# Mutating an antibody against a 4'-phosphopantetheinyl transferase domain

The starting design was an antibody Fv whose heavy and light variable domains both rested on the target, a 4'-phosphopantetheinyl transferase domain-containing protein.

Target: MIGNDIIDLRQAMLESNWRRKGYLDKLFSTKEQNWILKAKDQTQMVWLLWSMKESAYKIHSRRNNWRAFAPLKLTCQTLEIKGERVTGNVQCENITFFTQSMLSQHFIHTVATEQYPLPTIKVSISSYNPMDPSYRNTDPATVSHHGRYLALAYL

Starting design: VH: EVQLVESGGGLVQPGGSLRLSCAASGFTFDDYRMHWVRQAPGKGLEWVGWIIPDDGDTNYADSVKGRFTISADTSKNTAYLQMNSLRAEDTAVYYCARREDAEPPRPNPRIALDYWGQGTLVTVSS VL: DIQMTQSPSSLSASVGDRVTITCRASQDIYNNLAWYQQKPGKAPKLLIYSASSLESGVPSRFSGSGSGTDFTLTISSLQPEDFATYYCQQTFDLPFTFGQGTKVEIK

All structures and outcomes here were predicted by computer, and none was checked by experiment. Numbering is sequential along each chain. Antibody residues are marked heavy or light; all others are the target's.

Heavy CDR-H3 lay along Leu14 to Arg20, and its Pro104 and Pro105 reached a hydrophobic patch including Tyr23, Leu27, Trp47 and Trp50. Heavy Asp31 and Asp101 formed salt bridges with Arg20. Light Phe92 and Asp93 held Arg10, while light Tyr30 lay against Tyr128, Pro130 and Arg148. Each step mutated the parent, meaning the best design so far.

## Step 1: Heavy isoleucine 52 to glutamate and alanine 102 to proline

Predicted binding dropped with this pair. Heavy Ile52 had rested against Asn17, which glutamate only grazed. Heavy Ala102 had shared a backbone hydrogen bond with Glu15, and this vanished with proline, which has no amide hydrogen to donate. Either loss may have outweighed the hydrogen bonds gained elsewhere.

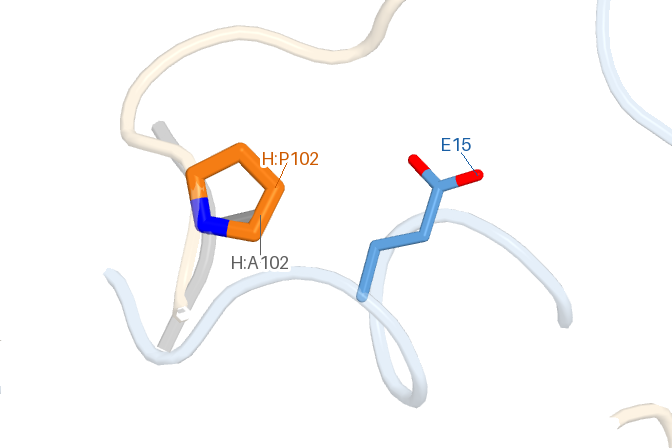
Heavy alanine 102 to proline beside Glu15, with the old side chain gray, the new one orange and the target blue. The close-ups each come from a single predicted structure, whose polar contacts are dashed; only those that persist from model to model count as bonds in the text.

## Step 2: Light asparagine 31 to tyrosine

This mutation made the antibody a tighter predicted partner, and the variant became the parent. In CDR-L1, light Asn31 had made no lasting contact. Tyrosine lay against Tyr128 and Gly147 and hydrogen-bonded to the Gly147 backbone. Light Tyr30 gave up Tyr128 and Pro130, while light Asn32 gained a hydrogen bond to Gln11. A larger side chain probably helped by putting an idle position in reach of the target.

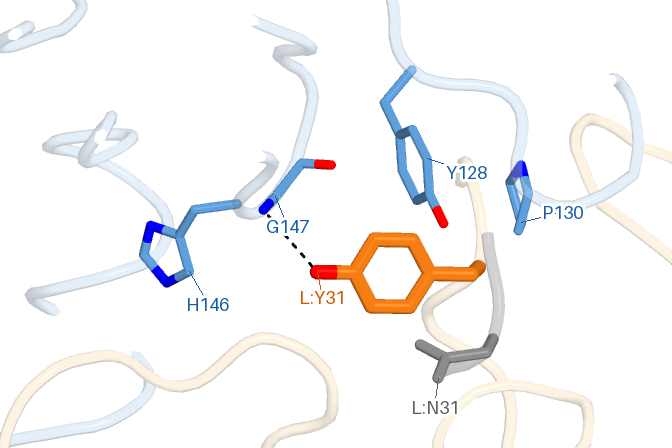
Light asparagine 31 to tyrosine, with Tyr128, Pro130, His146 and Gly147.

## Step 3: Heavy aspartate 101 to asparagine and proline 104 to isoleucine

The variant performed worse than the parent in the prediction. Heavy Asp101 had combined its Arg20 salt bridge with hydrogen bonds to Asn17 and Arg20; neutral asparagine scarcely met that loop. Isoleucine at heavy 104 kept Trp50 but lost Tyr23, Leu27 and Trp47. Both footholds shrank, so either could have been responsible.

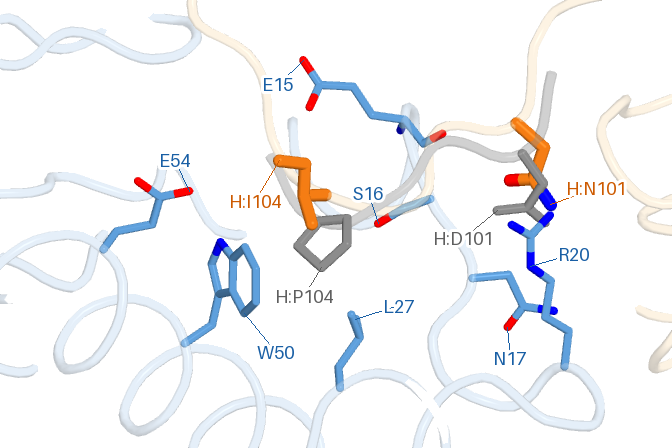
Heavy aspartate 101 to asparagine and proline 104 to isoleucine, with Glu15, Ser16, Asn17, Arg20, Leu27, Trp50 and Glu54.

## Step 4: Heavy isoleucine 111 to tyrosine and light tyrosine 30 to valine

These mutations were expected to leave the antibody less able to bind. Heavy Tyr111 traded contact with Glu15 for Leu14, hydrogen-bonding to its backbone, while heavy Arg33 lost its own bond there. Light Val30 kept Arg148 and added Gly147. Heavy Ile52 and Asp101 also lost packing, suggesting that the new contacts came at the expense of established ones.

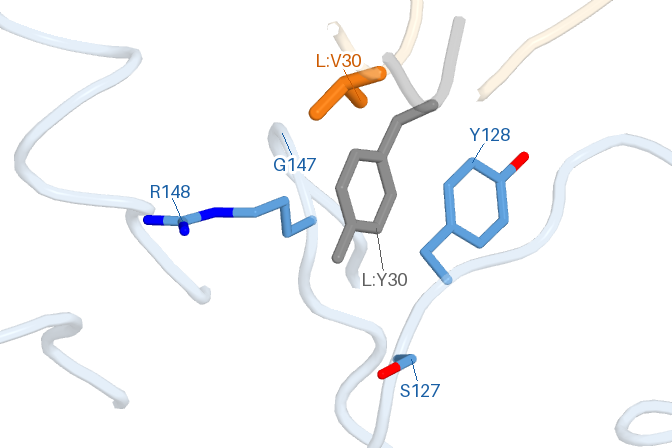
Light tyrosine 30 to valine, with Ser127, Tyr128, Gly147 and Arg148.

## Step 5: Heavy aspartate 54 to tyrosine and light phenylalanine 92 to leucine

The modelled interface bound far worse. Heavy Tyr54 spread across Arg19, Arg20 and Lys21 but lacked aspartate's hydrogen bond to the Lys21 backbone. Light Phe92 had lain against Arg10 and Arg148, with a backbone hydrogen bond to Arg10; leucine only brushed the surface. Aromatic rings pair well with arginine, so losing this one may have mattered, although the two effects were not separated.

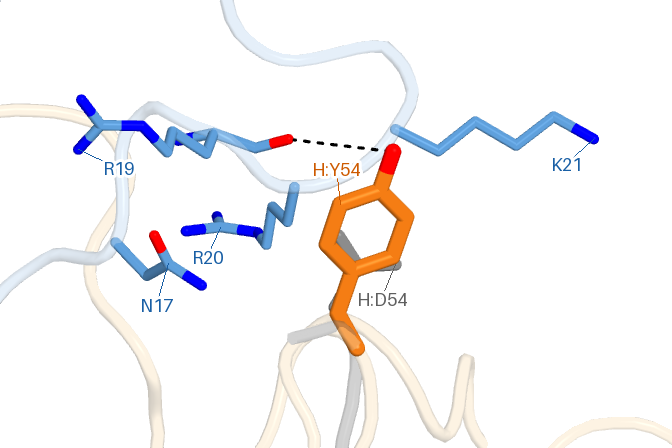
Heavy aspartate 54 to tyrosine, with Asn17, Arg19, Arg20 and Lys21.

## Step 6: Light tyrosine 31 to leucine

With leucine, predicted binding held about steady. The contacts with Tyr128 and Gly147 gave way to packing against Pro130, and light Leu94 regained Leu14. Tyrosine's ring and hydrogen bond were apparently dispensable when another side chain reached the neighboring surface. The parent was retained.

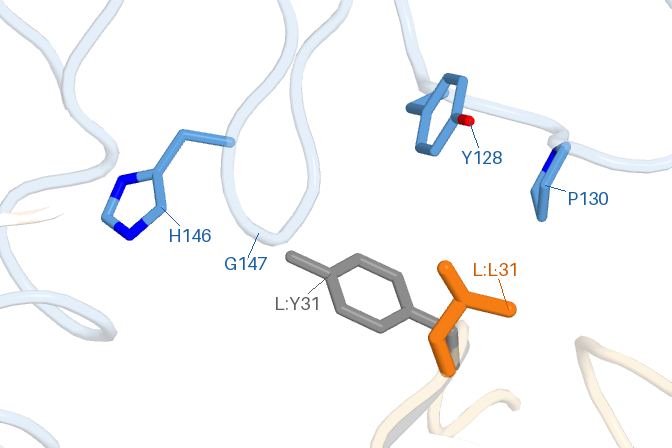
Light tyrosine 31 to leucine, with Tyr128, Pro130, His146 and Gly147.

## Step 7: Heavy aspartate 54 to serine and light tyrosine 31 to arginine

Binding stayed roughly level, according to the model, and the parent stood. Heavy Ser54 remained against Arg20 and hydrogen-bonded to Asn17 instead of Lys21. Light Arg31 settled on Pro130, as leucine had, which suggested that reach mattered more there than a particular chemistry.

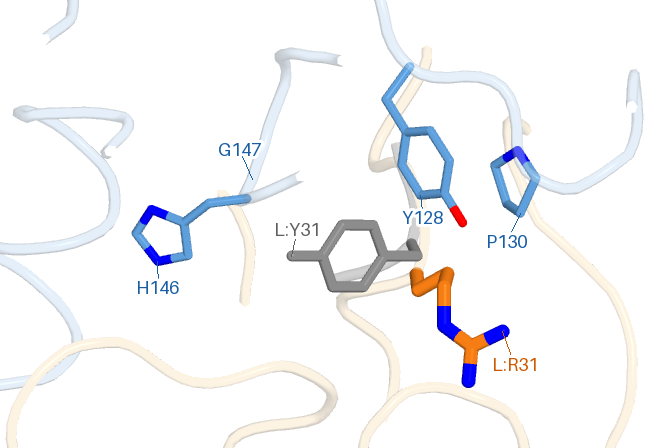
Light tyrosine 31 to arginine, with Tyr128, Pro130, His146 and Gly147.

## Step 8: Heavy aspartate 54 to glutamine and light tyrosine 31 to leucine

The pair left the antibody an essentially unchanged partner in the prediction, and was not kept. Heavy Gln54 preserved the Arg20 contact and the bond to the Lys21 backbone, while light Leu31 again found Pro130. Since leucine alone had been neutral, heavy 54 seemed not to need a negative charge.

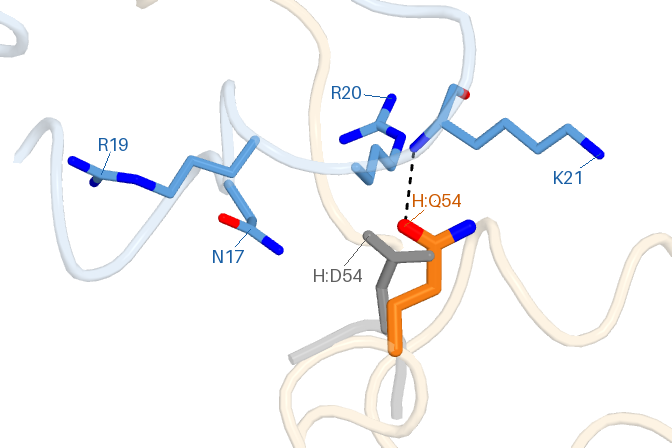
Heavy aspartate 54 to glutamine, with Asn17, Arg19, Arg20 and Lys21.

## Step 9: Light aspartate 93 to glutamate

The variant's computed performance was on par with the parent's. The longer acid kept the salt bridge to Arg10, though not the packing against it. Either length appeared adequate, and aspartate stayed.

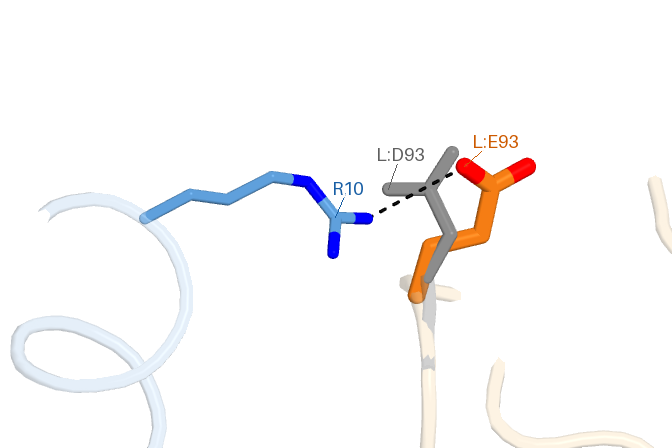
Light aspartate 93 to glutamate, with Arg10.

## Step 10: Heavy aspartates 31 and 55 to tyrosine

The antibody was predicted to remain about as able to bind. Heavy Tyr31 replaced a salt bridge to Arg20 with packing. Heavy Asp55 had only skimmed Asn17, whereas tyrosine reached Arg19. The new packing may have offset the lost charge pair, and neither mutation was carried forward.

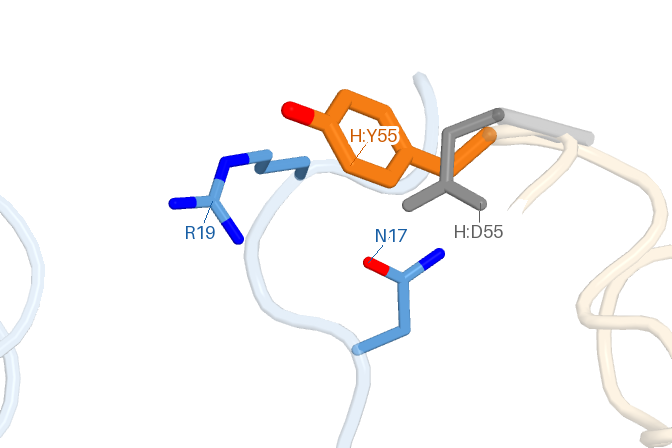
Heavy aspartate 55 to tyrosine, with Asn17 and Arg19.

## Step 11: Heavy aspartate 55 to glutamine and proline 104 to tyrosine

The predicted interface bound better, and both mutations entered the parent. Heavy Gln55 lay against Arg19 and hydrogen-bonded to its backbone, which aspartate had not reached. Heavy Tyr104 kept Trp50 and exchanged proline's other contacts for Phe69, placing its ring among aromatic neighbors. Nearby, heavy Glu103 and Arg106 gained backbone hydrogen bonds to Tyr23 and Glu15, and heavy Pro107 met His145. Either mutation, or the resettled loop, could have supplied the gain.

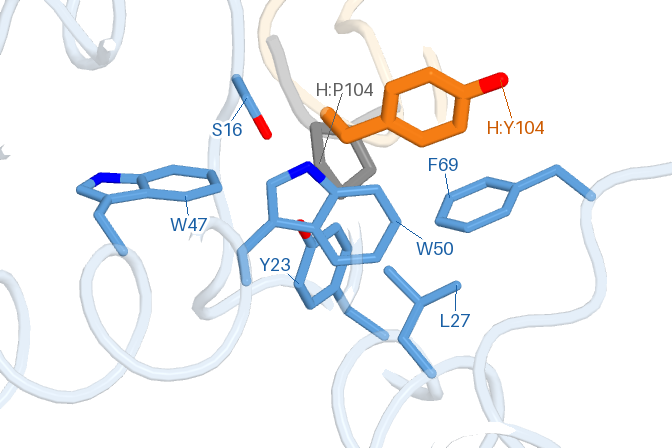
Heavy proline 104 to tyrosine, with Ser16, Tyr23, Leu27, Trp47, Trp50 and Phe69.

## Step 12: Heavy tyrosine 104 to phenylalanine and light threonine 91 to leucine

With these mutations, predicted binding weakened. Heavy Phe104 held Trp50 but lost Phe69, while light 91 remained at the fringe of Leu14. Heavy Asp101 also lost its salt bridge and backbone hydrogen bond to Arg20. The missing hydroxyl or the bulkier light-chain residue may have shifted CDR-H3.

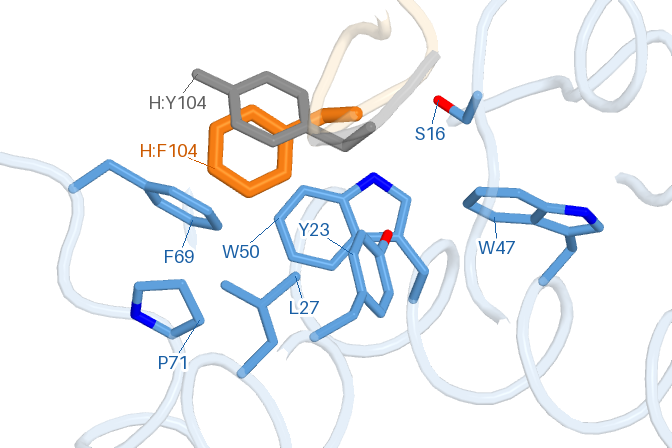
Heavy tyrosine 104 to phenylalanine, with Ser16, Tyr23, Leu27, Trp47, Trp50, Phe69 and Pro71.

## Step 13: Heavy aspartate 101 to tyrosine

Binding fell in the model. Tyrosine still covered Ser16, Asn17 and Arg20, but without aspartate's salt bridge or hydrogen bonds, and heavy Ala102 lost its bond to Ser16. This single mutation suggested that packing could not replace a compact acid here, consistent with the asparagine variant in step 3.

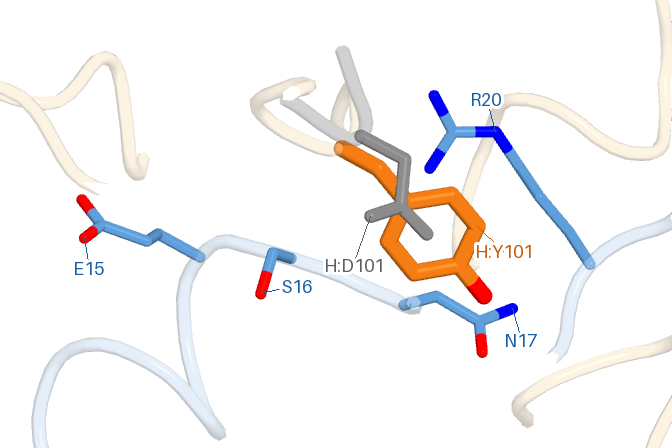
Heavy aspartate 101 to tyrosine, with Glu15, Ser16, Asn17 and Arg20.

## Step 14: Heavy glutamine 55 to asparagine and tyrosine 104 to proline

The pair made the antibody a looser predicted partner. The shorter heavy Asn55 fell away from Arg19. Heavy Pro104 recovered Tyr23 and Leu27 but surrendered Phe69, and heavy Glu103 lost its bond to Tyr23. This near reversal of step 11 supported the earlier pair without showing which member mattered more.

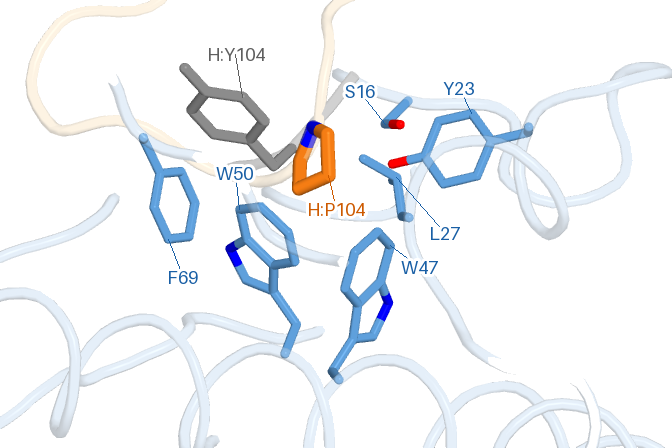
Heavy tyrosine 104 to proline, with Ser16, Tyr23, Leu27, Trp47, Trp50 and Phe69.

## Step 15: Heavy arginine 99 to glutamine and proline 109 to alanine

The variant outperformed the parent in the prediction and replaced it. Heavy Gln99 kept arginine's hydrogen bond to the Leu14 backbone, and heavy Ala109 stayed against Glu15. Elsewhere, heavy Arg33 and light Phe96 closed on Leu14 and heavy Pro105 regained Ala12, although heavy Ala102 and Glu103 lost contacts. Smaller residues may have let the loop settle, but the contacts gave no clear explanation.

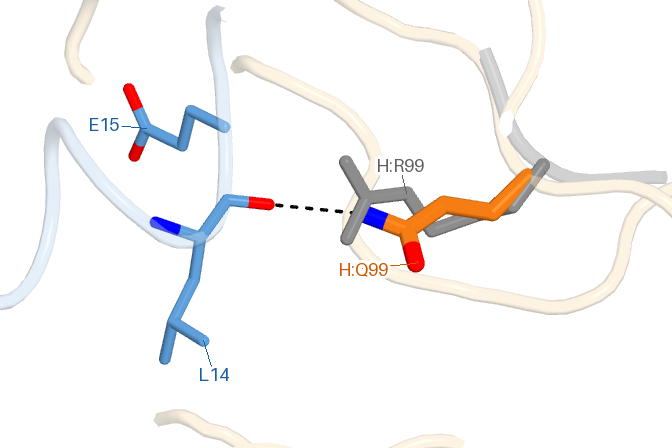
Heavy arginine 99 to glutamine, with Leu14 and Glu15.

## Step 16: Heavy tyrosine 104 to leucine and light phenylalanine 92 to leucine

These mutations were expected to reduce the antibody's ability to bind. Heavy Leu104 kept Trp50 and Phe69 and added Leu27, and this time light Leu92 retained phenylalanine's contacts. Heavy Pro105 exchanged Ile7 for Trp50. The contacts did not account for the decline, though both mutations removed an aromatic ring.

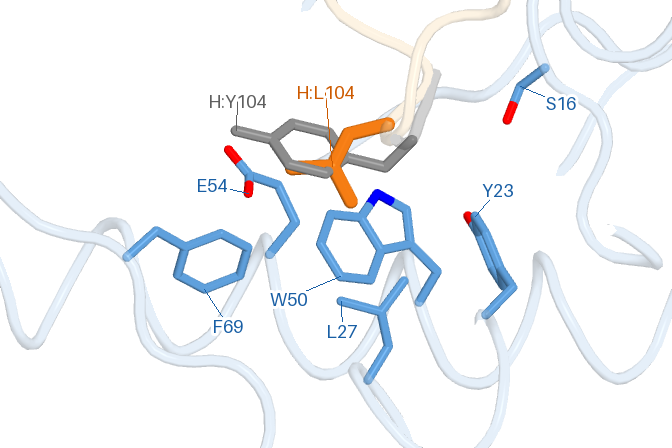
Heavy tyrosine 104 to leucine, with Ser16, Tyr23, Leu27, Trp50, Glu54 and Phe69.

## The final design

The best design came from step 15 and carried light Tyr31 with heavy Gln55, Gln99, Tyr104 and Ala109. It was predicted to bind far better than the starting design, with a confidently modelled interface.

Final design: VH: EVQLVESGGGLVQPGGSLRLSCAASGFTFDDYRMHWVRQAPGKGLEWVGWIIPDQGDTNYADSVKGRFTISADTSKNTAYLQMNSLRAEDTAVYYCARQEDAEYPRPNARIALDYWGQGTLVTVSS VL: DIQMTQSPSSLSASVGDRVTITCRASQDIYYNLAWYQQKPGKAPKLLIYSASSLESGVPSRFSGSGSGTDFTLTISSLQPEDFATYYCQQTFDLPFTFGQGTKVEIK

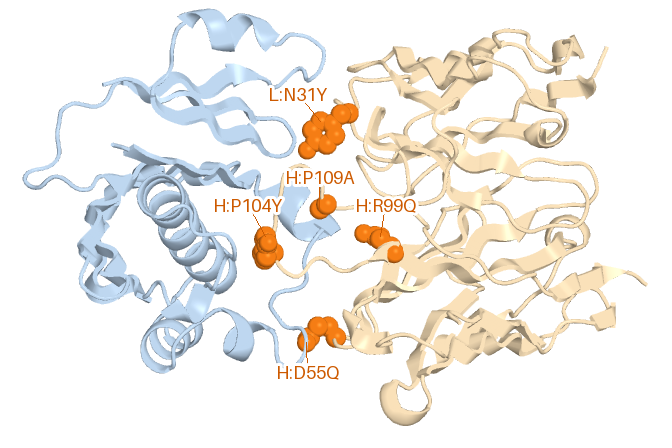
The final complex, with the target pale blue, the antibody pale orange and the side chains that differ from the start as orange spheres.

## What the target wants from a binder

The predictions favored a polar grip on the stretch from Leu14 to Lys21. The clearest requirement was aspartate at heavy 101, facing Asn17 and Arg20. Around it, the favored design bonded to the target's backbone through heavy Arg33, Gln55, Gln99 and Ala102, while heavy 54 accepted aspartate, serine or glutamine.

They also favored tyrosine at heavy 104 against Trp50 and Phe69, and alanine at heavy 109 beside Glu15, although these and both glutamines arrived in pairs. On the light chain, they favored a side chain at 31 large enough to reach Tyr128 or Pro130, phenylalanine at 92 against Arg10 and Arg148, and either acid at 93.

The predictions argued most directly against replacing heavy Asp101. With less certainty, because the mutations were paired, they disfavored leucine at light 92, glutamate at heavy 52, proline at heavy 102, tyrosine at heavy 54 or 111, and giving up the tyrosines at heavy 104 and light 30.